Engineer: The target is the co-chaperone protein HscB homolog from unclassified Acidobacteriota: MSNNSGYFELFGLPRKLWIEMGALEQKFLQLSWKFHPDNFVNASEHERELSLQRSSELNDAYRVLRDPVARVEYLLGIEGARKEGEHKQQAPPELLEEVFELNESLDELREAKASGGDLAALKARLESAEKNFQQKLDEVDEQLQAAARKWDTALQGNAAMRKKIMAKLNDLLNRRSYIRNLVTNVQKELV

The starting minibinder is: PGSRADDDREERWREAMREALDQFADLYQRYINRLKEIIKKRKKKKKHSGGDSDDDDDDEDDEREEEELRELWRELSRLSGLMFRLLRRLERA

Predicted complex (target, then binder):
Amino acid sequence: MSNNSGYFELFGLPRKLWIEMGALEQKFLQLSWKFHPDNFVNASEHERELSLQRSSELNDAYRVLRDPVARVEYLLGIEGARKEGEHKQQAPPELLEEVFELNESLDELREAKASGGDLAALKARLESAEKNFQQKLDEVDEQLQAAARKWDTALQGNAAMRKKIMAKLNDLLNRRSYIRNLVTNVQKELV
Amino acid sequence: PGSRADDDREERWREAMREALDQFADLYQRYINRLKEIIKKRKKKKKHSGGDSDDDDDDEDDEREEEELRELWRELSRLSGLMFRLLRRLERA
């Protein structure tokens, strides 16, 4: 008998992107009772291996579903719609000019560090750019939440609407990942 | 409806519950990983020794491994007890 339950099915949840977090936390604790560590101590070797497998699945499922972004990534994956591929590293087209300017400023900072030059103005410019990209990241997160609400409403809608929303979610995840990496790189250079 | 002090207390309990759940899930993963290592190690020893080999070093290793698991059990049990107490308080609120 195959145990091929998805993470939503493991928690008895519909494939919705909004989850009431108190309910998820209570369900996780309730289900973890079945796999309480005492069961490992008192079990046969075979029962231990099976319990290990299932408890690992529960823990993985909780860690994914408690995170709104990981939840979207997971949902797109099980719907066969996650498009991550080699294009993950490409700048979103609407950001190309700002990304180019940021990279020029980062190169200038690196050169000034190497030559012992004055860093103050370069760091101030990069701090301003960091704030700008952080604001864009917050806006992407708002759009992701809005698209997730539309997904939940469209669960009983037609397939064309669901496909359109999944394409939007995919685009937002890729944009989010790119911007987050830029912010992290800037923060690293400013330390 | 509760007072503002009751609302603040409930929020502190919810935050404590979230933190305890995070620690439990992390410690549970560490226990799972360690148990997996022990199971693999004992399976490997069984193949090399041909079964019921009487090796004193192997017995001492098994006892040390089981004591490690008991220490992890004590911490998981402590977290589980804390979470039960927090859950009961949140359900009453």

Analyst: All structures and binding effects here are computed, not measured, and reflect a prediction model's judgment of the interface.

Engineer: Good or bad for binding: p.Tyr28Phe with p.Phe84Glu in the binder?

Analyst: Good, with a large predicted gain. In helix 1, Tyr28 rests against target Ser55, whereas Phe28 nestles among target Phe28, Ser32, Phe35, Leu58 and Asn59. Losing the hydroxyl may suit this partly hydrophobic patch. Position 84, in helix 2, has no lasting target contact either way, but its share cannot be separated. This mutant becomes the working design.

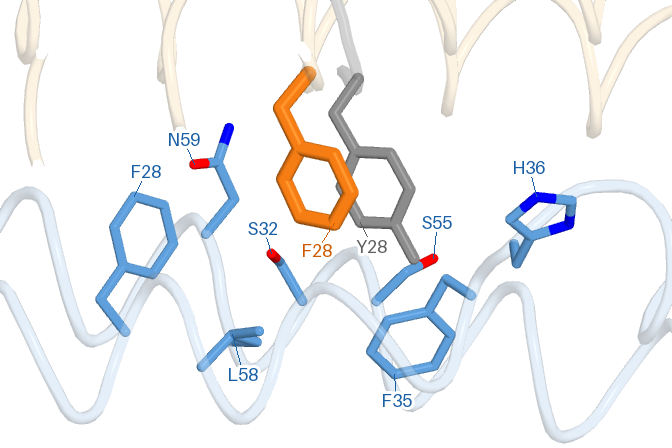
Binder p.Tyr28Phe with target Phe28, Phe35 and Leu58, showing the old side chain gray, the new orange and the target blue. Only one of the repeated predictions is pictured each time, with dashes for its possible hydrogen bonds; the discussion ignores those that don't recur across predictions.

Engineer: Suppose we add p.Glu66Met. What happens to binding?

Analyst: It is predicted to decrease. This helix 2 position trades target Val41 for Pro37, and binder Ile38 and Ile39 lose target Phe40, which may be the cost. Glu66 stays.

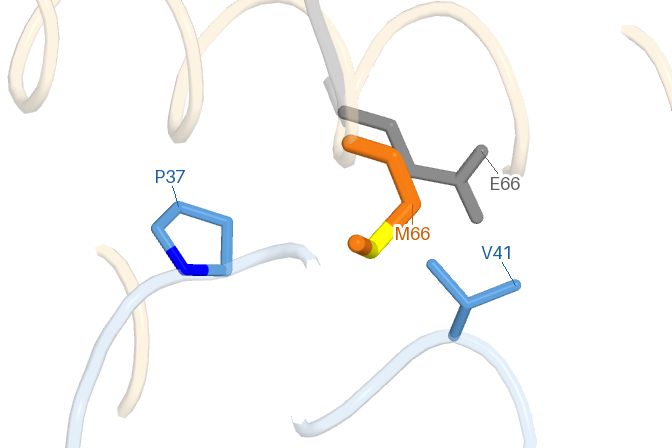
p.Glu66Met with target Pro37 and Val41.

Engineer: Label p.Ala25Ser as gain, loss or neutral.

Analyst: A predicted gain. Ala25, in helix 1, already hydrogen-bonds through its backbone to target Asn59 and Arg63 and touches Tyr62. Serine keeps all that and adds side-chain hydrogen bonds to Asn59 and Arg63, so a small hydroxyl seems to suit this polar spot. It joins the working design.

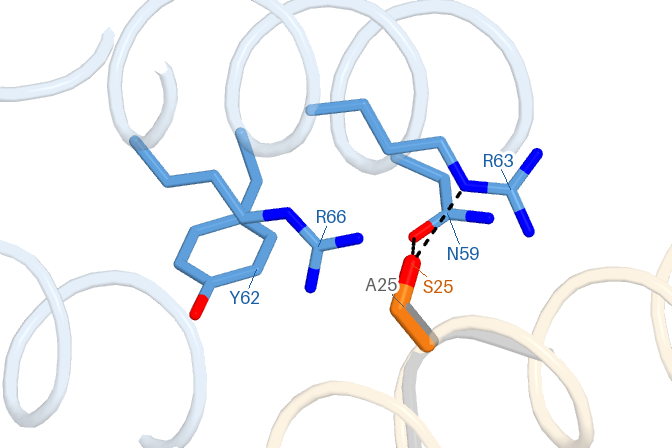
p.Ala25Ser with target Asn59, Tyr62 and Arg63.

Engineer: Is binding gained or reduced with p.Phe24Asn plus p.Leu87Met?

Analyst: Sharply reduced, by prediction, and no reliable complex emerges. Phe24 covers target Phe28, Leu29 and Ser32, while Leu87 only grazes target Glu25 and Gln26. Replacing the ring with a polar amide is the likelier cause, though untested alone. Neither is kept.

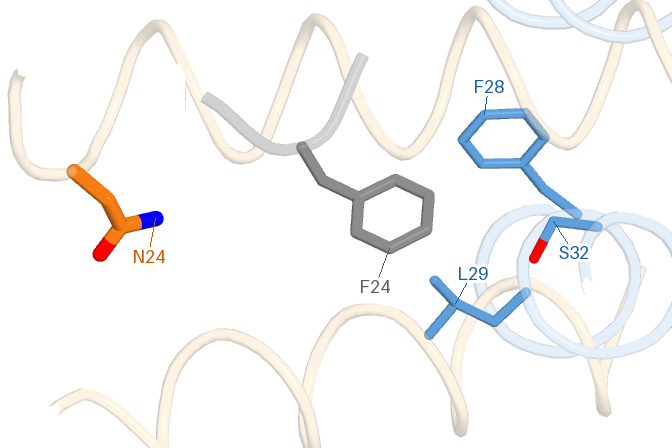
p.Phe24Asn, laid onto the earlier design's pose, with target Phe28, Leu29 and Ser32.

Engineer: Rate p.Phe28Thr together with p.Trp73Gln.

Analyst: Very harmful, most likely, with the binder's placement left uncertain. Phe28 loses its ring, as does Trp73, which spans target Ser32, Trp33, Phe35, His36 and Pro37 from helix 2. Smaller polar residues presumably cannot cover those surfaces. Both aromatics stay.

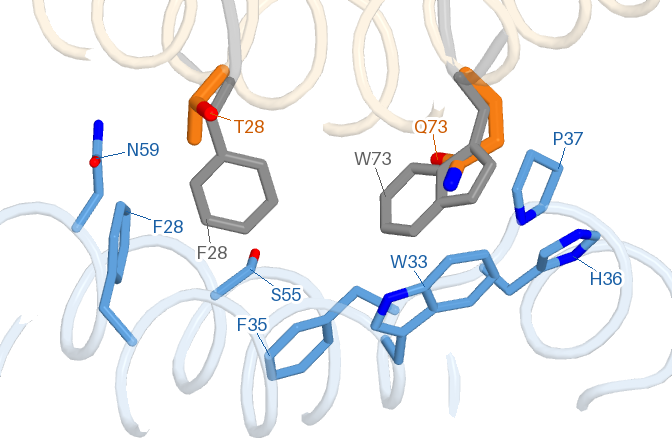
p.Trp73Gln and p.Phe28Thr, laid onto the earlier design's pose, with target Phe28, Trp33, Phe35 and Pro37.

Engineer: Is p.Tyr31Phe good or bad for binding?

Analyst: Bad, the prediction says. Either ring touches target Pro37, but only tyrosine hydrogen-bonds to the backbone of target Phe35. Unlike at position 28, this hydroxyl appears to have a useful partner, and Tyr31 stays.

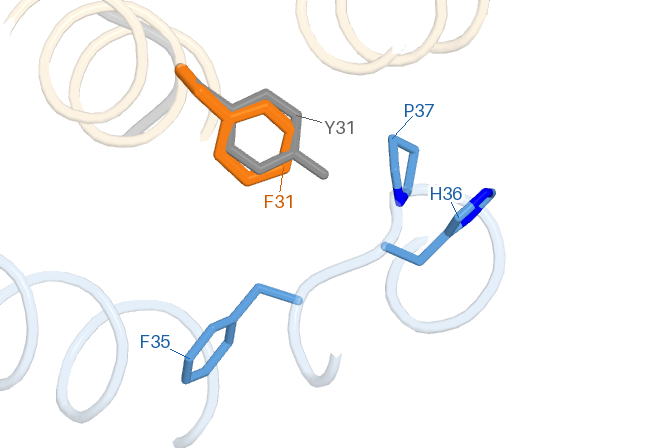
p.Tyr31Phe with target Phe35, His36 and Pro37.

Engineer: What happens to binding if we introduce p.Phe28Ser and p.Lys43Arg?

Analyst: It is expected to fall. The binder docks differently, with Ser28 against target Leu52, away from the ring's patch. Lys43, farther along helix 1, forms a salt bridge with target Glu49, but arginine finds no stable partner despite sharing its charge. Either change could be responsible, and both are dropped.

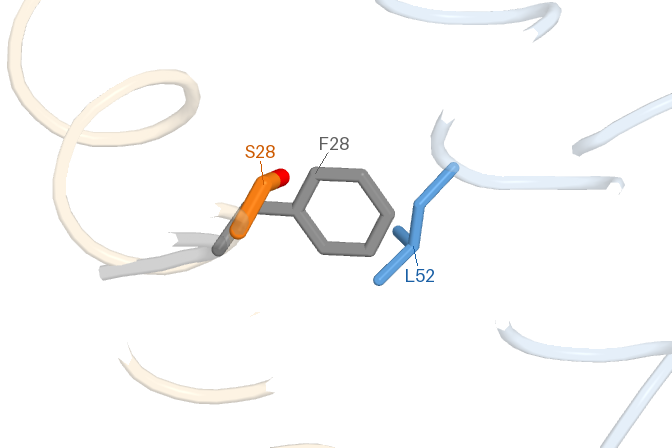
p.Phe28Ser, with the old binder laid onto the new pose, beside target Leu52.

Engineer: Gain, loss or neutral for p.Ile39Trp with p.Leu69Val?

Analyst: A large predicted loss. Ile39 fits among target Phe40, Arg48, Glu49 and Leu52, whereas tryptophan meets only Glu45 as the binder shifts. In helix 2, shortening Leu69 gives up target Pro37 and Phe40. One side chain may be too bulky and the other too short, so the working design stands.

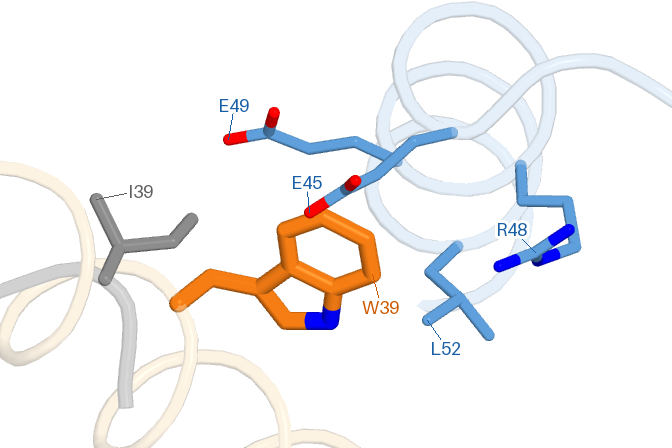
p.Ile39Trp, with the old binder laid onto the new pose, beside target Glu45, Arg48, Glu49 and Leu52.

Engineer: Do p.Phe28Met and p.Glu66Phe gain or reduce binding?

Analyst: They greatly reduce predicted binding. Met28 retains only target Asn59, suggesting that a flexible chain is a poor substitute for the ring. Phe66 leaves target Val41 for Phe40 and Arg48, while binder Ile38, Ile39 and Leu69 all lose that Phe40, perhaps displaced by the newcomer. Neither carries forward.

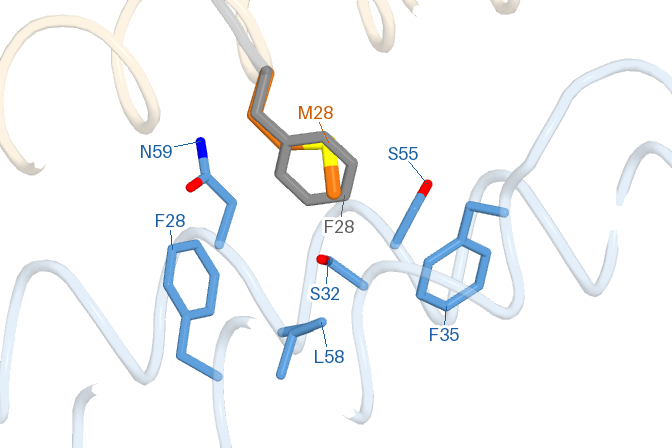
p.Phe28Met with target Phe28, Phe35, Leu58 and Asn59.

Engineer: How do you rate p.Ile32His plus p.Glu66Ile?

Analyst: Most likely very harmful; the model settles on no dependable arrangement. Ile32 lies against target Ser55, Ser56 and Asn59, where a polar ring may fit badly. Glu66, beside target Val41, again turns hydrophobic, so the blame is unresolved. Both are discarded.

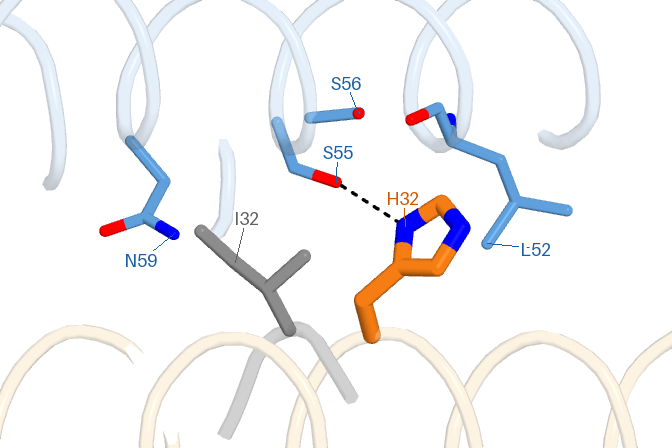
p.Ile32His with target Leu52, Ser55, Ser56 and Asn59.

Engineer: Good or bad: p.Ile39Leu with p.Trp73Arg?

Analyst: Bad for predicted binding. Leu39 keeps only target Glu49 of isoleucine's partners. Arg73 forms a salt bridge with target Asp38 but abandons tryptophan's broad footprint, and binder Tyr31 loses its hydrogen bond. The new charge pair apparently cannot repay these losses, so neither mutation is adopted.

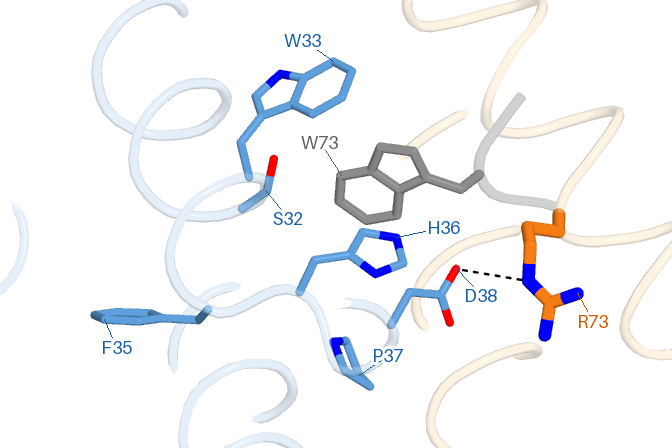
p.Trp73Arg with target Trp33, His36, Pro37 and Asp38.

Engineer: Say we introduce p.Arg18Asp and p.Met83Leu. What does binding do?

Analyst: It increases in the prediction. Leu83, in helix 2, touches target Leu29 just as methionine does. Arg18 has no regular partner, and Asp18 sits near target Glu25, a like charge, so the local contacts do not explain the gain. Elsewhere, binder Arg14 picks up a salt bridge with that Glu25, and binder Phe28 regains target Phe35 and adds Ser55, which may help. Both mutations enter the working design.

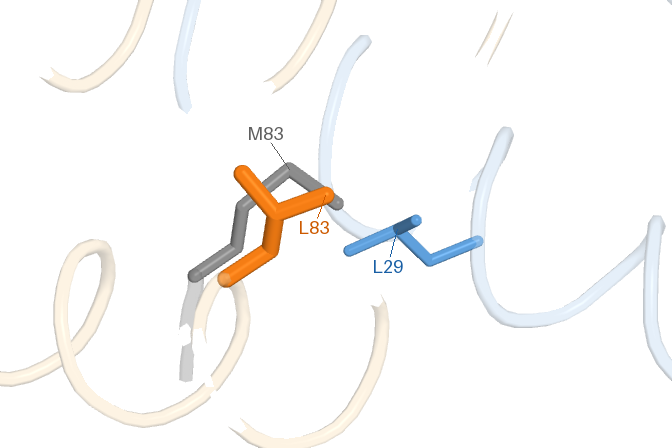
p.Met83Leu with target Leu29.

Engineer: Label p.Gln29Glu plus p.Ser80Val as gain, loss or neutral.

Analyst: Loss, as modelled. In helix 1, Gln29's hydrogen bond to target Asn59 gives way to a salt bridge with Arg63. Val80, in helix 2, touches target Trp33 more firmly than serine, but binder Leu35, Ile38 and Ile39 come off target Phe40. The pair is set aside.

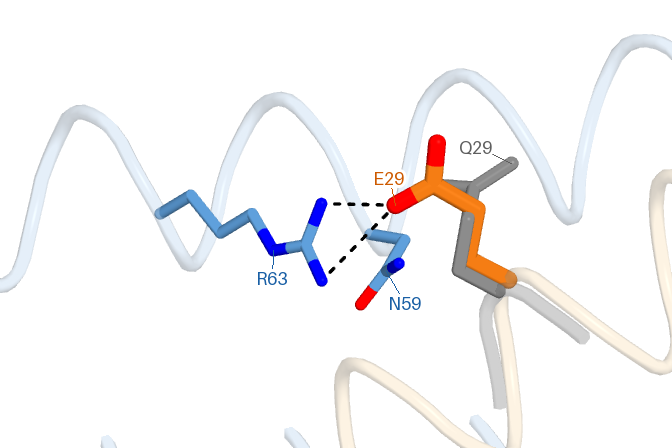
p.Gln29Glu, from the double mutant, with target Asn59 and Arg63.

Engineer: Is binding gained or reduced with p.Gln29Glu alone?

Analyst: Reduced, by prediction. The same exchange of target Asn59 for Arg63 occurs, and binder Ser25 loses target Tyr62. Glutamate is thus unfavorable by itself, perhaps because target Arg63 already has binder Asp26 as a partner and the amide's hydrogen bond is worth more. Gln29 stays.

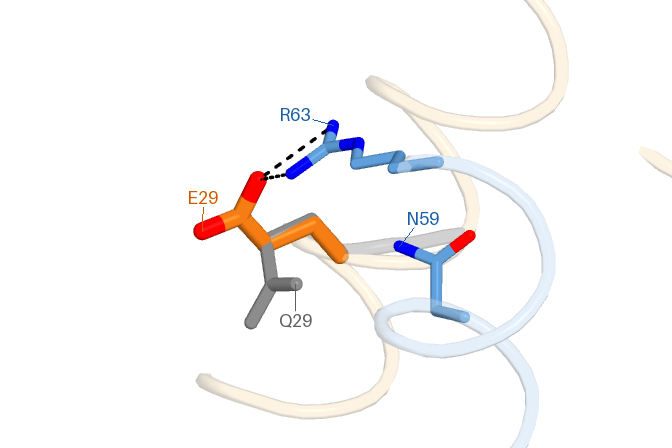
p.Gln29Glu with target Asn59 and Arg63.

Engineer: Rate p.Ser25His with p.Leu35Phe.

Analyst: Very harmful, most likely. His25 still hydrogen-bonds to target Asn59 and Arg63, but both it and binder Leu21 lose target Tyr62. Position 35, also in helix 1, moves from target Phe40 to Arg48 and Leu52. Extra bulk at either site may disturb the fit, and neither is retained.

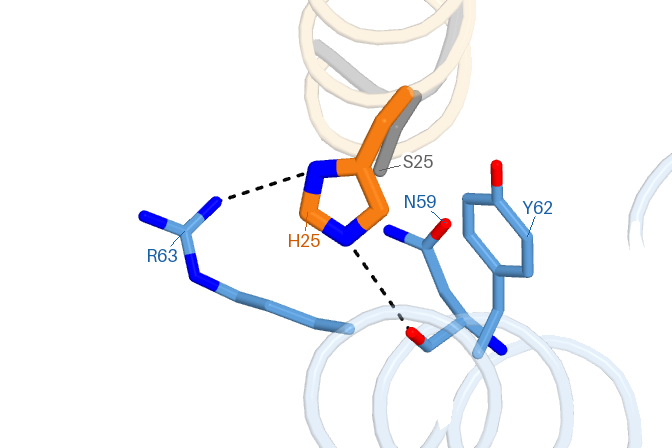
p.Ser25His with target Asn59, Tyr62 and Arg63.

Engineer: Good or bad for binding: p.Asp22Ser?

Analyst: Neither; predicted binding is about the same. Asp22's salt bridge to target Arg66 becomes a glancing contact, while binder Asp18 gains a backbone hydrogen bond to that arginine, possibly compensating. The working design keeps Asp22.

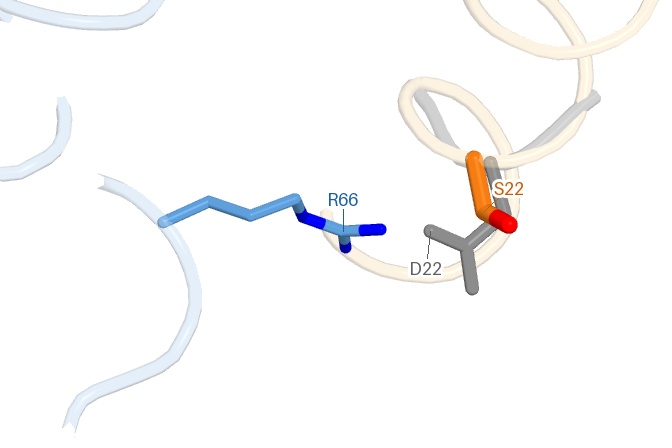
p.Asp22Ser with target Arg66.

Engineer: What happens to binding with p.Lys43Leu?

Analyst: It drops steeply in the prediction. The salt bridge to target Glu49 disappears and leucine lies against target Glu45, an acidic setting that probably suits it poorly. Farther off, binder Ser25, Phe28 and Ile32 also lose contacts. Lys43 stays.

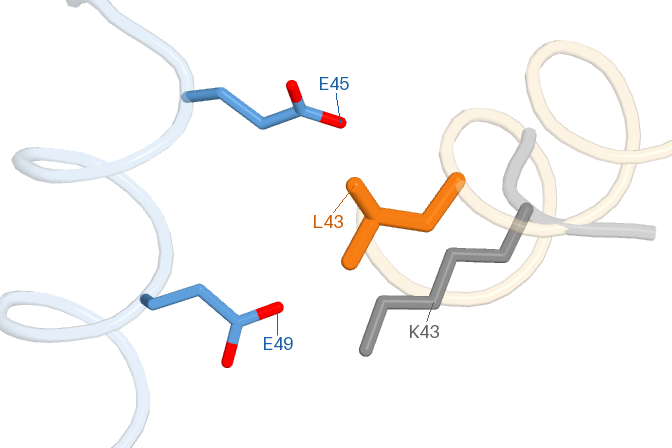
p.Lys43Leu with target Glu45 and Glu49.

Engineer: Which design is best overall?

Analyst: The one carrying p.Arg18Asp, p.Ala25Ser, p.Tyr28Phe, p.Met83Leu and p.Phe84Glu, with a confidently modelled interface and far better predicted binding than the start: PGSRADDDREERWREAMDEALDQFSDLFQRYINRLKEIIKKRKKKKKHSGGDSDDDDDDEDDEREEEELRELWRELSRLSGLLERLLRRLERA

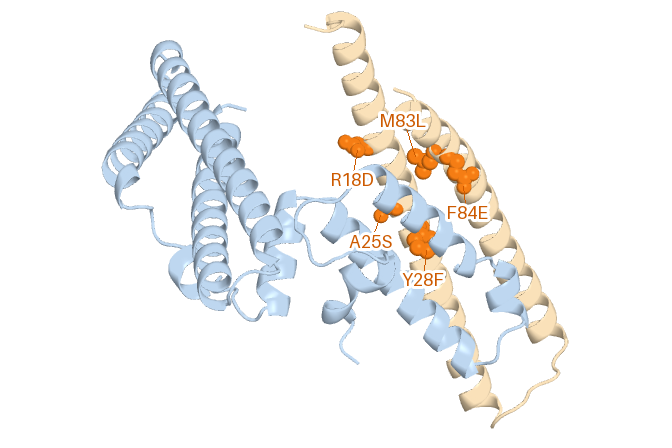
The final complex, with the target pale blue, the binder pale orange and side chains that differ from the start as orange spheres.

Engineer: What does this target want from a binder?

Analyst: The predictions favor binder aromatics Phe24, Phe28 and Trp73 over the surface from target Phe28 to Pro37, with Ile32 against target Ser55 and Ser56, and Leu35, Ile38, Ile39 and Leu69 around target Phe40. That evidence comes from paired mutations or contacts alone. Single mutants support specific polar groups: the binder's Ser25 hydroxyl and Gln29 amide by target Asn59, its Tyr31 hydroxyl at the target backbone, and Lys43 opposite target Glu49.

The predictions argue against shrinking those aromatics, adding bulk around target Phe40, or making binder position 66 hydrophobic. Salt bridges need judging individually: Lys43's appears important, Asp22's seems dispensable, and new ones do not make up for lost packing or hydrogen bonds here.